Minibinder designs against rubredoxin-1

The target is rubredoxin-1 from Chlorobiaceae.

Target sequence: MNVKESEPAQADLQASWMCAECGYIYDPAEGNLETNIRPGMPFDKLPDDWSCPVCNHPKNQFTKFISQL

Starting binder: MEDIKEFIYEFLKQFPELSKRQKKKIASDMQSELEQMYRIVLKKKGSKKKRRERIKRIKRFIERRYKRIIRRMLRNG

Folding the sequences together gives this model.
């Protein structure tokens, strides 16, 4: 059973996501004050209607990038 | 890209307090993240001006992120 090790939920919650259109990066450690998002908010928990504060593109245009821990 | 390595080298010059081992670790992490970000934004169509703006934003983010990491590292050491 090798699938147990594939669920490090804390690592995914810390992942940064980038708007591919303009290069804005959502970093959970920073949140985003302009859109009332406090530090510590995972990207997945952002409201479905949240959009890029720079270019106003929707959440589904963001690409997760994986940092090596 | 040679641009990434040069950017990292210039950034780390600001932190002579870091050991060679620390600089090597930080540079490796920066390289990996920058390569991922470049792959995402370089696939998008657009003018050279828009591409340069996306790259500038990525570089600013990486600088901000790693300054925070380095400050935390130096505070604990």
């Amino acid at each position: 059973m090798n699938v147990k090790e594939s669920e490090p939920a804390q690592a995914d919650l810390q992942a940064s996501w980038m708007c591919a259109e303009c290069g804005y990066i959502y970093d959970p450690a920073e949140g985003n004050l302009e859109t009332n998002i406090r530090p510590g908010m995972p990207f997945d928990k952002l409201p479905d209607d949240w959009s890029c504060p720079v270019c106003n593109h929707p959440k589904n245009q963001f690409t997760k990038f994986i940092s090596q821990l | 890209m040679e641009d990434i390595k040069e950017f990292i080298y210039e950034f780390l010059k600001q932190f002579p307090e870091l050991s060679k081992r620390q600089k090597k670790k930080i540079a490796s992490d920066m390289q990996s993240e920058l390569e991922q970000m470049y792959r995402i934004v370089l696939k998008k169509k657009g003018s050279k001006k828009k591409r340069r703006e996306r790259i500038k934003r990525i570089k600013r983010f990486i600088e901000r992120r790693y300054k925070r990491i380095i400050r935390r590292m130096l505070r604990n050491g």

All structures and binding effects here are computed, not measured, and may be mistaken.

Design 1. The starting binder is the first reference. I40T alters a helix 2 isoleucine that rests against the target's M18, A20 and T63. Carrying this mutation, the binder is predicted to interact more weakly than the reference. No reliable bound arrangement emerges, but a smaller, polar threonine probably suits this largely nonpolar patch less well. The mutation is dropped.

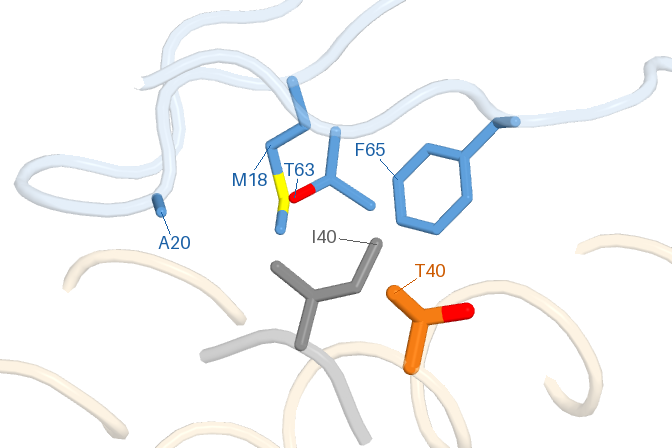
I40T, with the old side chain in gray, the new one in orange and target residues M18, A20, T63 and F65 in blue. Dashes in these pictures mark polar contacts in a single prediction; some don't hold up in repeat predictions, and the text doesn't count them.

Design 2. E33D and I40L in helix 2 come with R57P in helix 3. On the target, E33 hydrogen-bonds to S67, I40 covers the M18 patch, and R57 bonds to the C22 backbone while touching G23 and V54. Predicted binding is reduced, and the reference stands. The binder cannot be placed with confidence. Proline may disrupt helix 3, though no mutation can be singled out.

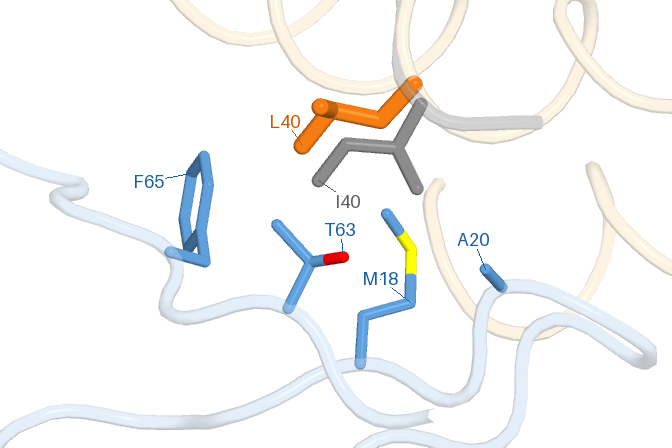
I40L beside target residues M18, A20, T63 and F65.

Design 3. E33M replaces the helix 2 glutamate that lies against the target's S67 and hydrogen-bonds to it. The computed verdict is a greatly improved binder, which becomes the reference. M33 keeps contact with S67 and reaches the target's F65, suggesting that a flexible nonpolar chain suits this aromatic neighbor better than a charge does. The binder's K25 now meets target L69, and its D29 bonds to S67 and the Q68 backbone, while its K44 and R57 leave A20 and V54, respectively.

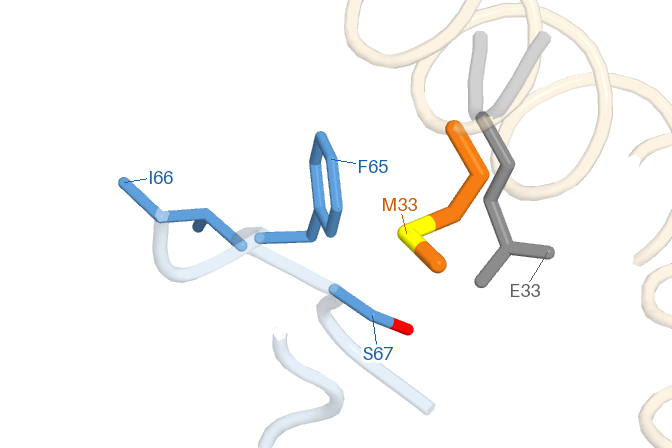
E33M with target residues F65, I66 and S67.

Design 4. I40V, K44G and F61I span helix 2, the following loop and helix 3. I40 touches the target's M18, A20, T63 and F65, K44 forms a salt bridge with its E21, and F61 lies on its I25 and D27. Applied to the reference, the set strongly disfavors predicted binding and is discarded. There is no dependable model of the complex. All three side chains shrink, so lost packing is a plausible cause.

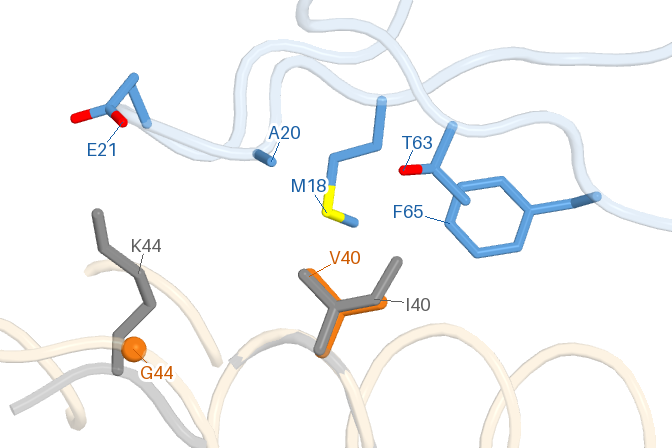
I40V and K44G laid onto the earlier design's pose, with target residues M18, A20, E21, T63 and F65.

Design 5. R68S removes a helix 3 arginine that forms salt bridges with the target's D27 and E30 and touches A29. Predicted binding moves sharply downward, so R68 stays. Serine makes no lasting target contact, and the binder's F61 loses touch with D27. This acidic loop appears to need a long, positively charged partner.

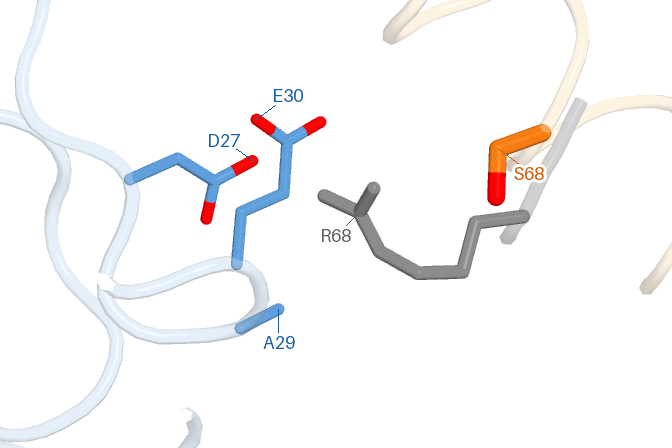
R68S near target residues D27, A29 and E30.

Design 6. D29W changes the helix 2 aspartate that hydrogen-bonds to the target's S67 and Q68 backbone and contacts L69. With tryptophan here, the modelled interaction is far weaker than that of the reference, and D29 is retained. The binding geometry is uncertain, but a bulky ring probably cannot reproduce the small polar group's bonds to the target's tail.

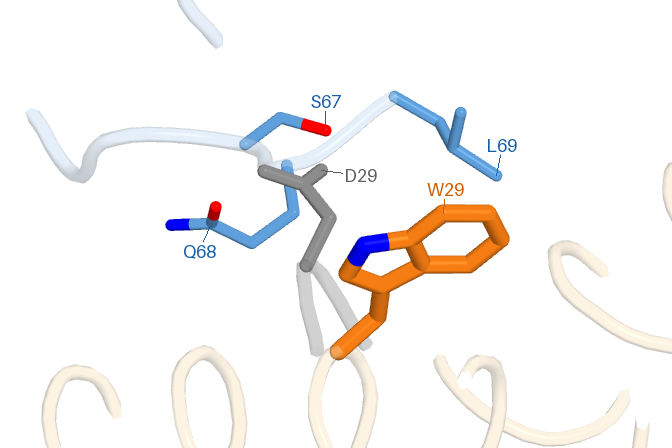
D29W alongside target residues S67, Q68 and L69.

Design 7. M33E and I40L in helix 2 accompany I58M in helix 3. M33 contacts the target's F65 and S67, I40 covers the patch around its M18, and I58 also touches M18. Expected binding is greatly reduced, and the reference is unchanged. No trustworthy placement results. Undoing the mutation from design 3 could explain the loss, although the other two may contribute.

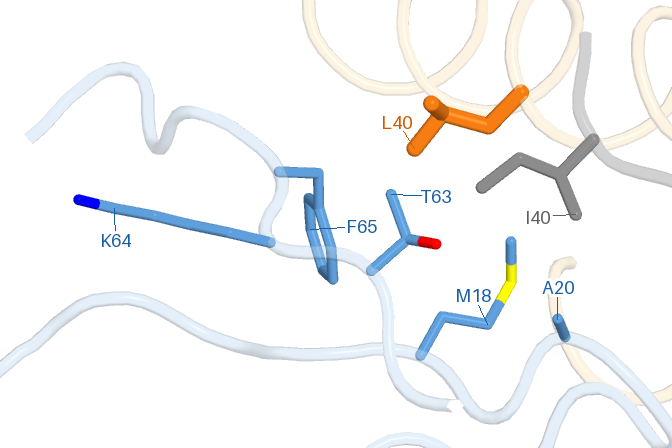
I40L among target residues M18, A20, T63, K64 and F65.

Design 8. I26L alters a helix 2 residue that grazes the target's L69, and R65H a helix 3 residue that hydrogen-bonds to its S67. The prediction is an impaired binder, and neither mutation is kept. L26 remains peripheral, H65 only brushes target D27 and S67, and the binder's Q36 loses its bond to the target's I66 backbone. Histidine's shorter reach and mostly neutral state may be responsible, but its effect is not isolated.

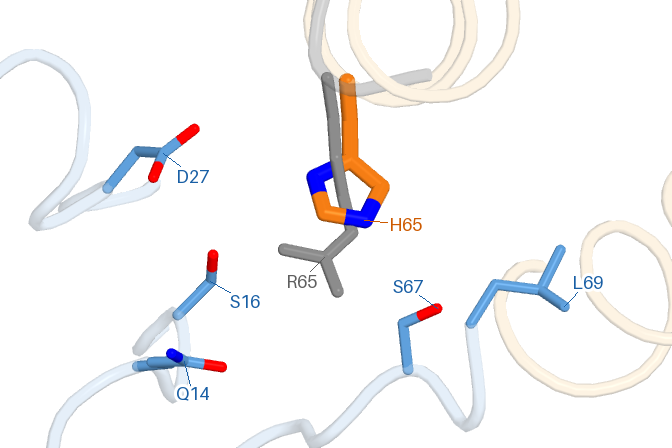
R65H with target residues Q14, S16, D27, S67 and L69.

Design 9. V41I in helix 2 is paired with F61W in helix 3. V41 has no stable target contact in the reference, while F61 rests on the target's I25 and D27. Together the mutations favor predicted binding, and this design becomes the reference. I41 reaches target M18, and W61 keeps the old ring's contacts while adding S16 and a hydrogen bond to D27. Both the extra nonpolar bulk and the indole NH could help, apparently outweighing the backbone bonds lost by the binder's D29 and Q36.

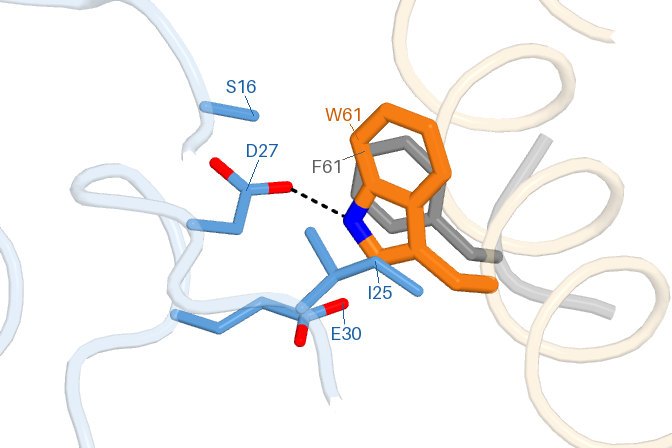
F61W beside target residues S16, I25, D27 and E30.

Design 10. I41A shortens the helix 2 side chain that now sits against the target's M18. The computed direction of binding is steeply downward, and I41 stays. Alanine hardly reaches M18, and the binder's M37 loses that contact too. Covering this methionine seems to require a substantial nonpolar side chain at position 41.

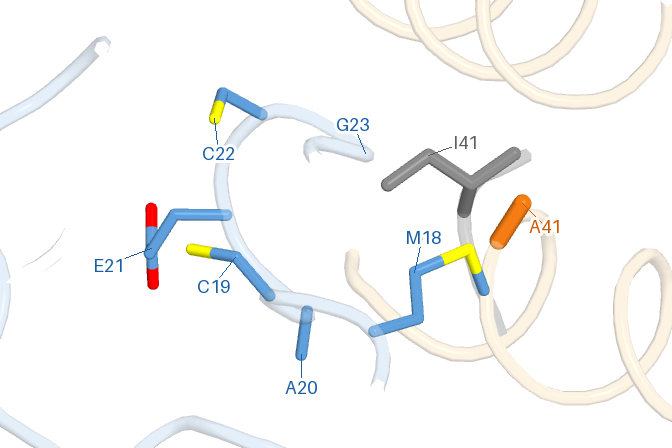
I41A with target residues M18 through G23.

Design 11. R54F and W61F both lie in helix 3. R54 bonds to the target's E21 backbone and touches C22, while W61 contacts its S16 and I25 and bonds to D27. Carrying both, the binder is predicted to hold the target far more weakly than the reference does, and the pair is dropped. Each phenylalanine still lies against the target, but neither can donate the former hydrogen bond. That may explain the decline, along with the binder's M37 and I41 losing target M18.

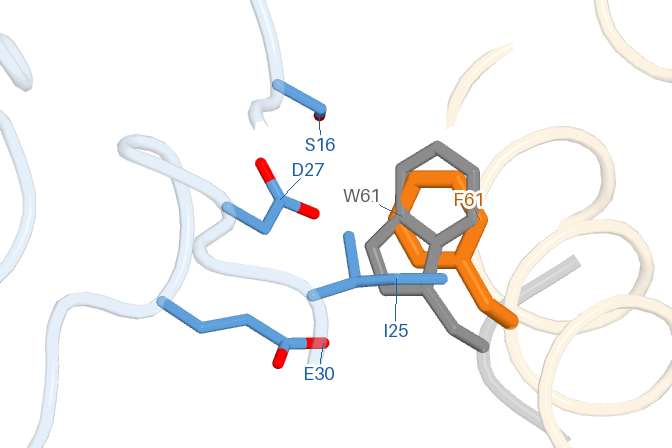
W61F near target residues S16, I25, D27 and E30.

Design 12. R65Q replaces the helix 3 arginine that hydrogen-bonds to the target's S67. Modelled binding is much reduced, so the reference stands. Q65 bonds to target E30 and touches L69, and contacts along the target's tail rearrange: the binder's K25 and D29 leave L69, and D29 loses its bond to S67. As with histidine, the loss of positive charge near an acidic surface may matter.

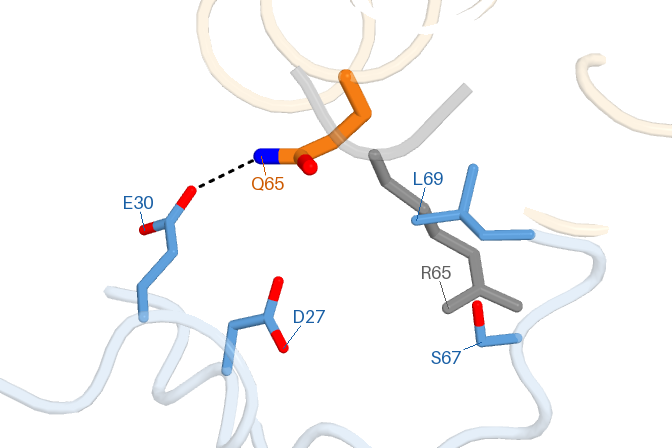
R65Q with target residues D27, E30, S67 and L69.

Design 13. K59R, R65K and I69V all fall in helix 3. K59 has no persistent target contact, R65 bonds to the target's S67, and I69 touches its L69. The computed verdict is an improved binder, and all three enter the reference. R59 stays clear of the target, K65 only skims S67 and L69, and V69 still meets L69. The binder's R72 and M73 now engage L69 too, and its D29 regains the Q68 backbone bond. The mutated residues' own contacts do not explain the gain, though the tail may be better seated. Lysine's presence suggests that charge at position 65 matters more than the S67 bond.

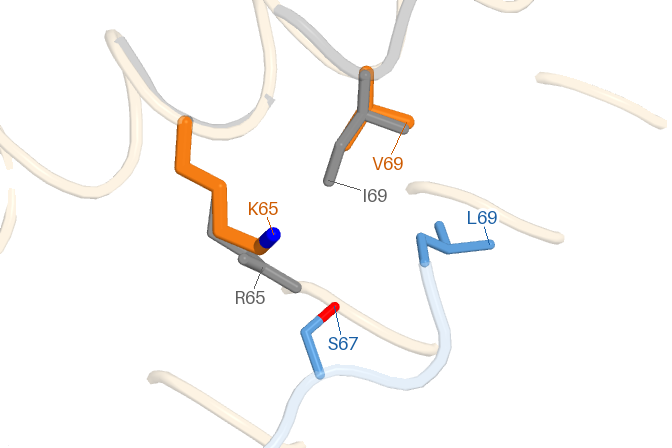
R65K and I69V beside target residues S67 and L69.

Design 14. M33N and I41V change two helix 2 residues. M33 lies against the target's F65 and S67, and I41 now spans its M18, A20, C22 and G23. Applied to the reference, the pair disfavors predicted binding and is not kept. N33 retains only a glancing contact with S67, and V41 reaches only M18. Less nonpolar coverage at either site could account for the result.

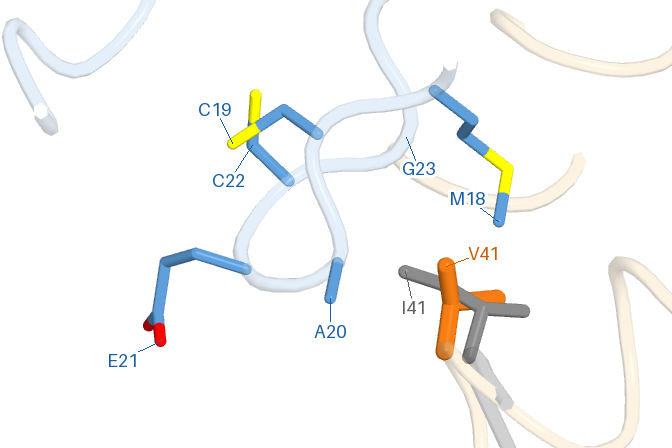
I41V alongside target residues M18 through G23.

Design 15. I40M in helix 2 joins W61Y and R68K in helix 3. I40 covers the target's M18, A20, T63 and F65, W61 meets its S16, I25 and D27, and R68 pairs with its D27 and E30. Expected binding falls steeply, leaving the reference in place. Y61 bonds to S16 and D27, but M40 misses A20, K68 pairs only with E30, and the binder's I41 loses A20, C22 and G23. Looser packing and the missing salt bridge are plausible causes that cannot be separated.

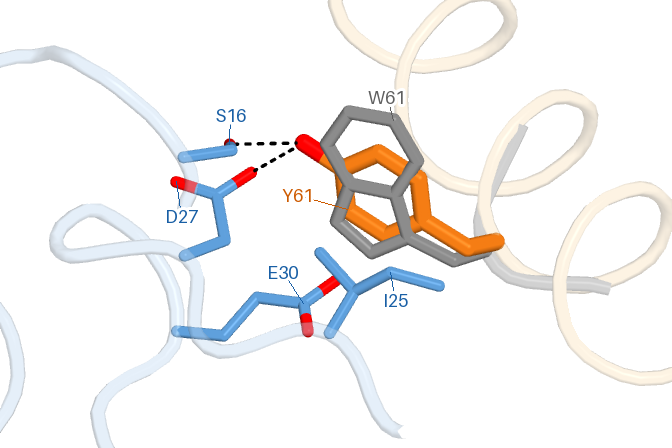
W61Y with target residues S16, I25, D27 and E30.

Design 16. D29T and Q36M in helix 2 come with V69A in helix 3. D29 bonds to the target's S67 and Q68 backbone, Q36 touches its F65, and V69 touches its L69. The resulting interaction is predicted to be far weaker than that of the reference, and the set is discarded. M36 still meets F65, but T29 scarcely reaches Q68 and A69 has no lasting contact. A loosened hold on the target's tail is the likely reason.

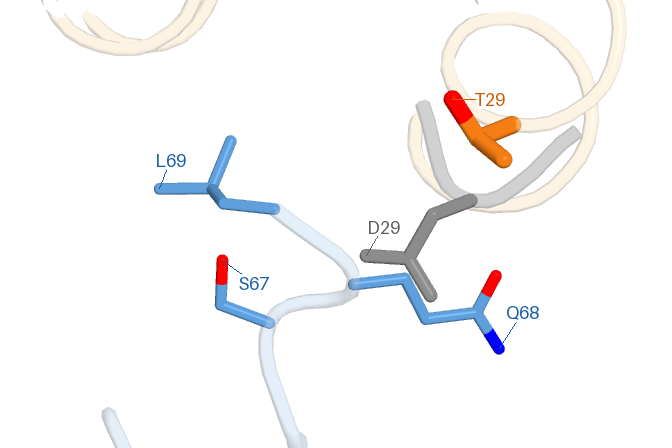
D29T near target residues S67, Q68 and L69.

Design 13 is the best overall. It carries E33M, V41I, K59R, F61W, R65K and I69V, has a confidently modelled interface, and is predicted to bind far better than the starting binder.

Final sequence: MEDIKEFIYEFLKQFPELSKRQKKKIASDMQSMLEQMYRIILKKKGSKKKRRERIKRIRRWIERKYKRVIRRMLRNG

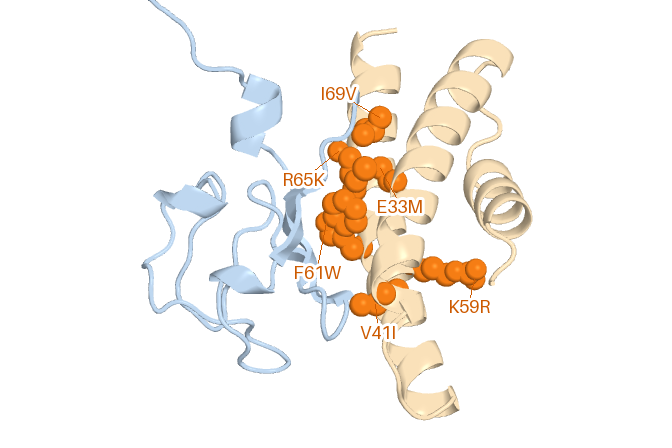
The whole final complex, with the target in pale blue, the binder in pale orange and side chains that differ from the start as orange spheres.

The predictions favor a nonpolar helix 2 face over the target's M18, A20 and F65. Methionine at binder position 33 is the one improvement traced to a single mutation. Isoleucine is preferred at 40 and 41, with M37 and helix 3's I58 completing the patch.

Opposite the target's acidic D27 and E30, the predictions favor hydrogen-bond donors and positive charge: arginine at 68 and, on evidence from combined mutations, tryptophan at 61 and lysine at 65. The binder's R54 and R57 bond to the target backbone at E21 and C22. The target's tail, S67 to L69, is held by hydrogen bonds from the binder's D29 and R72 and by packing from K25, V69 and M73.

The changes to avoid, by these predictions, are threonine at 40, alanine at 41, tryptophan at 29 and loss of charge at 65 or 68. Polar replacements at 33 and phenylalanines in place of the donors at 54 and 61 also look unfavorable, though those changes come in combination.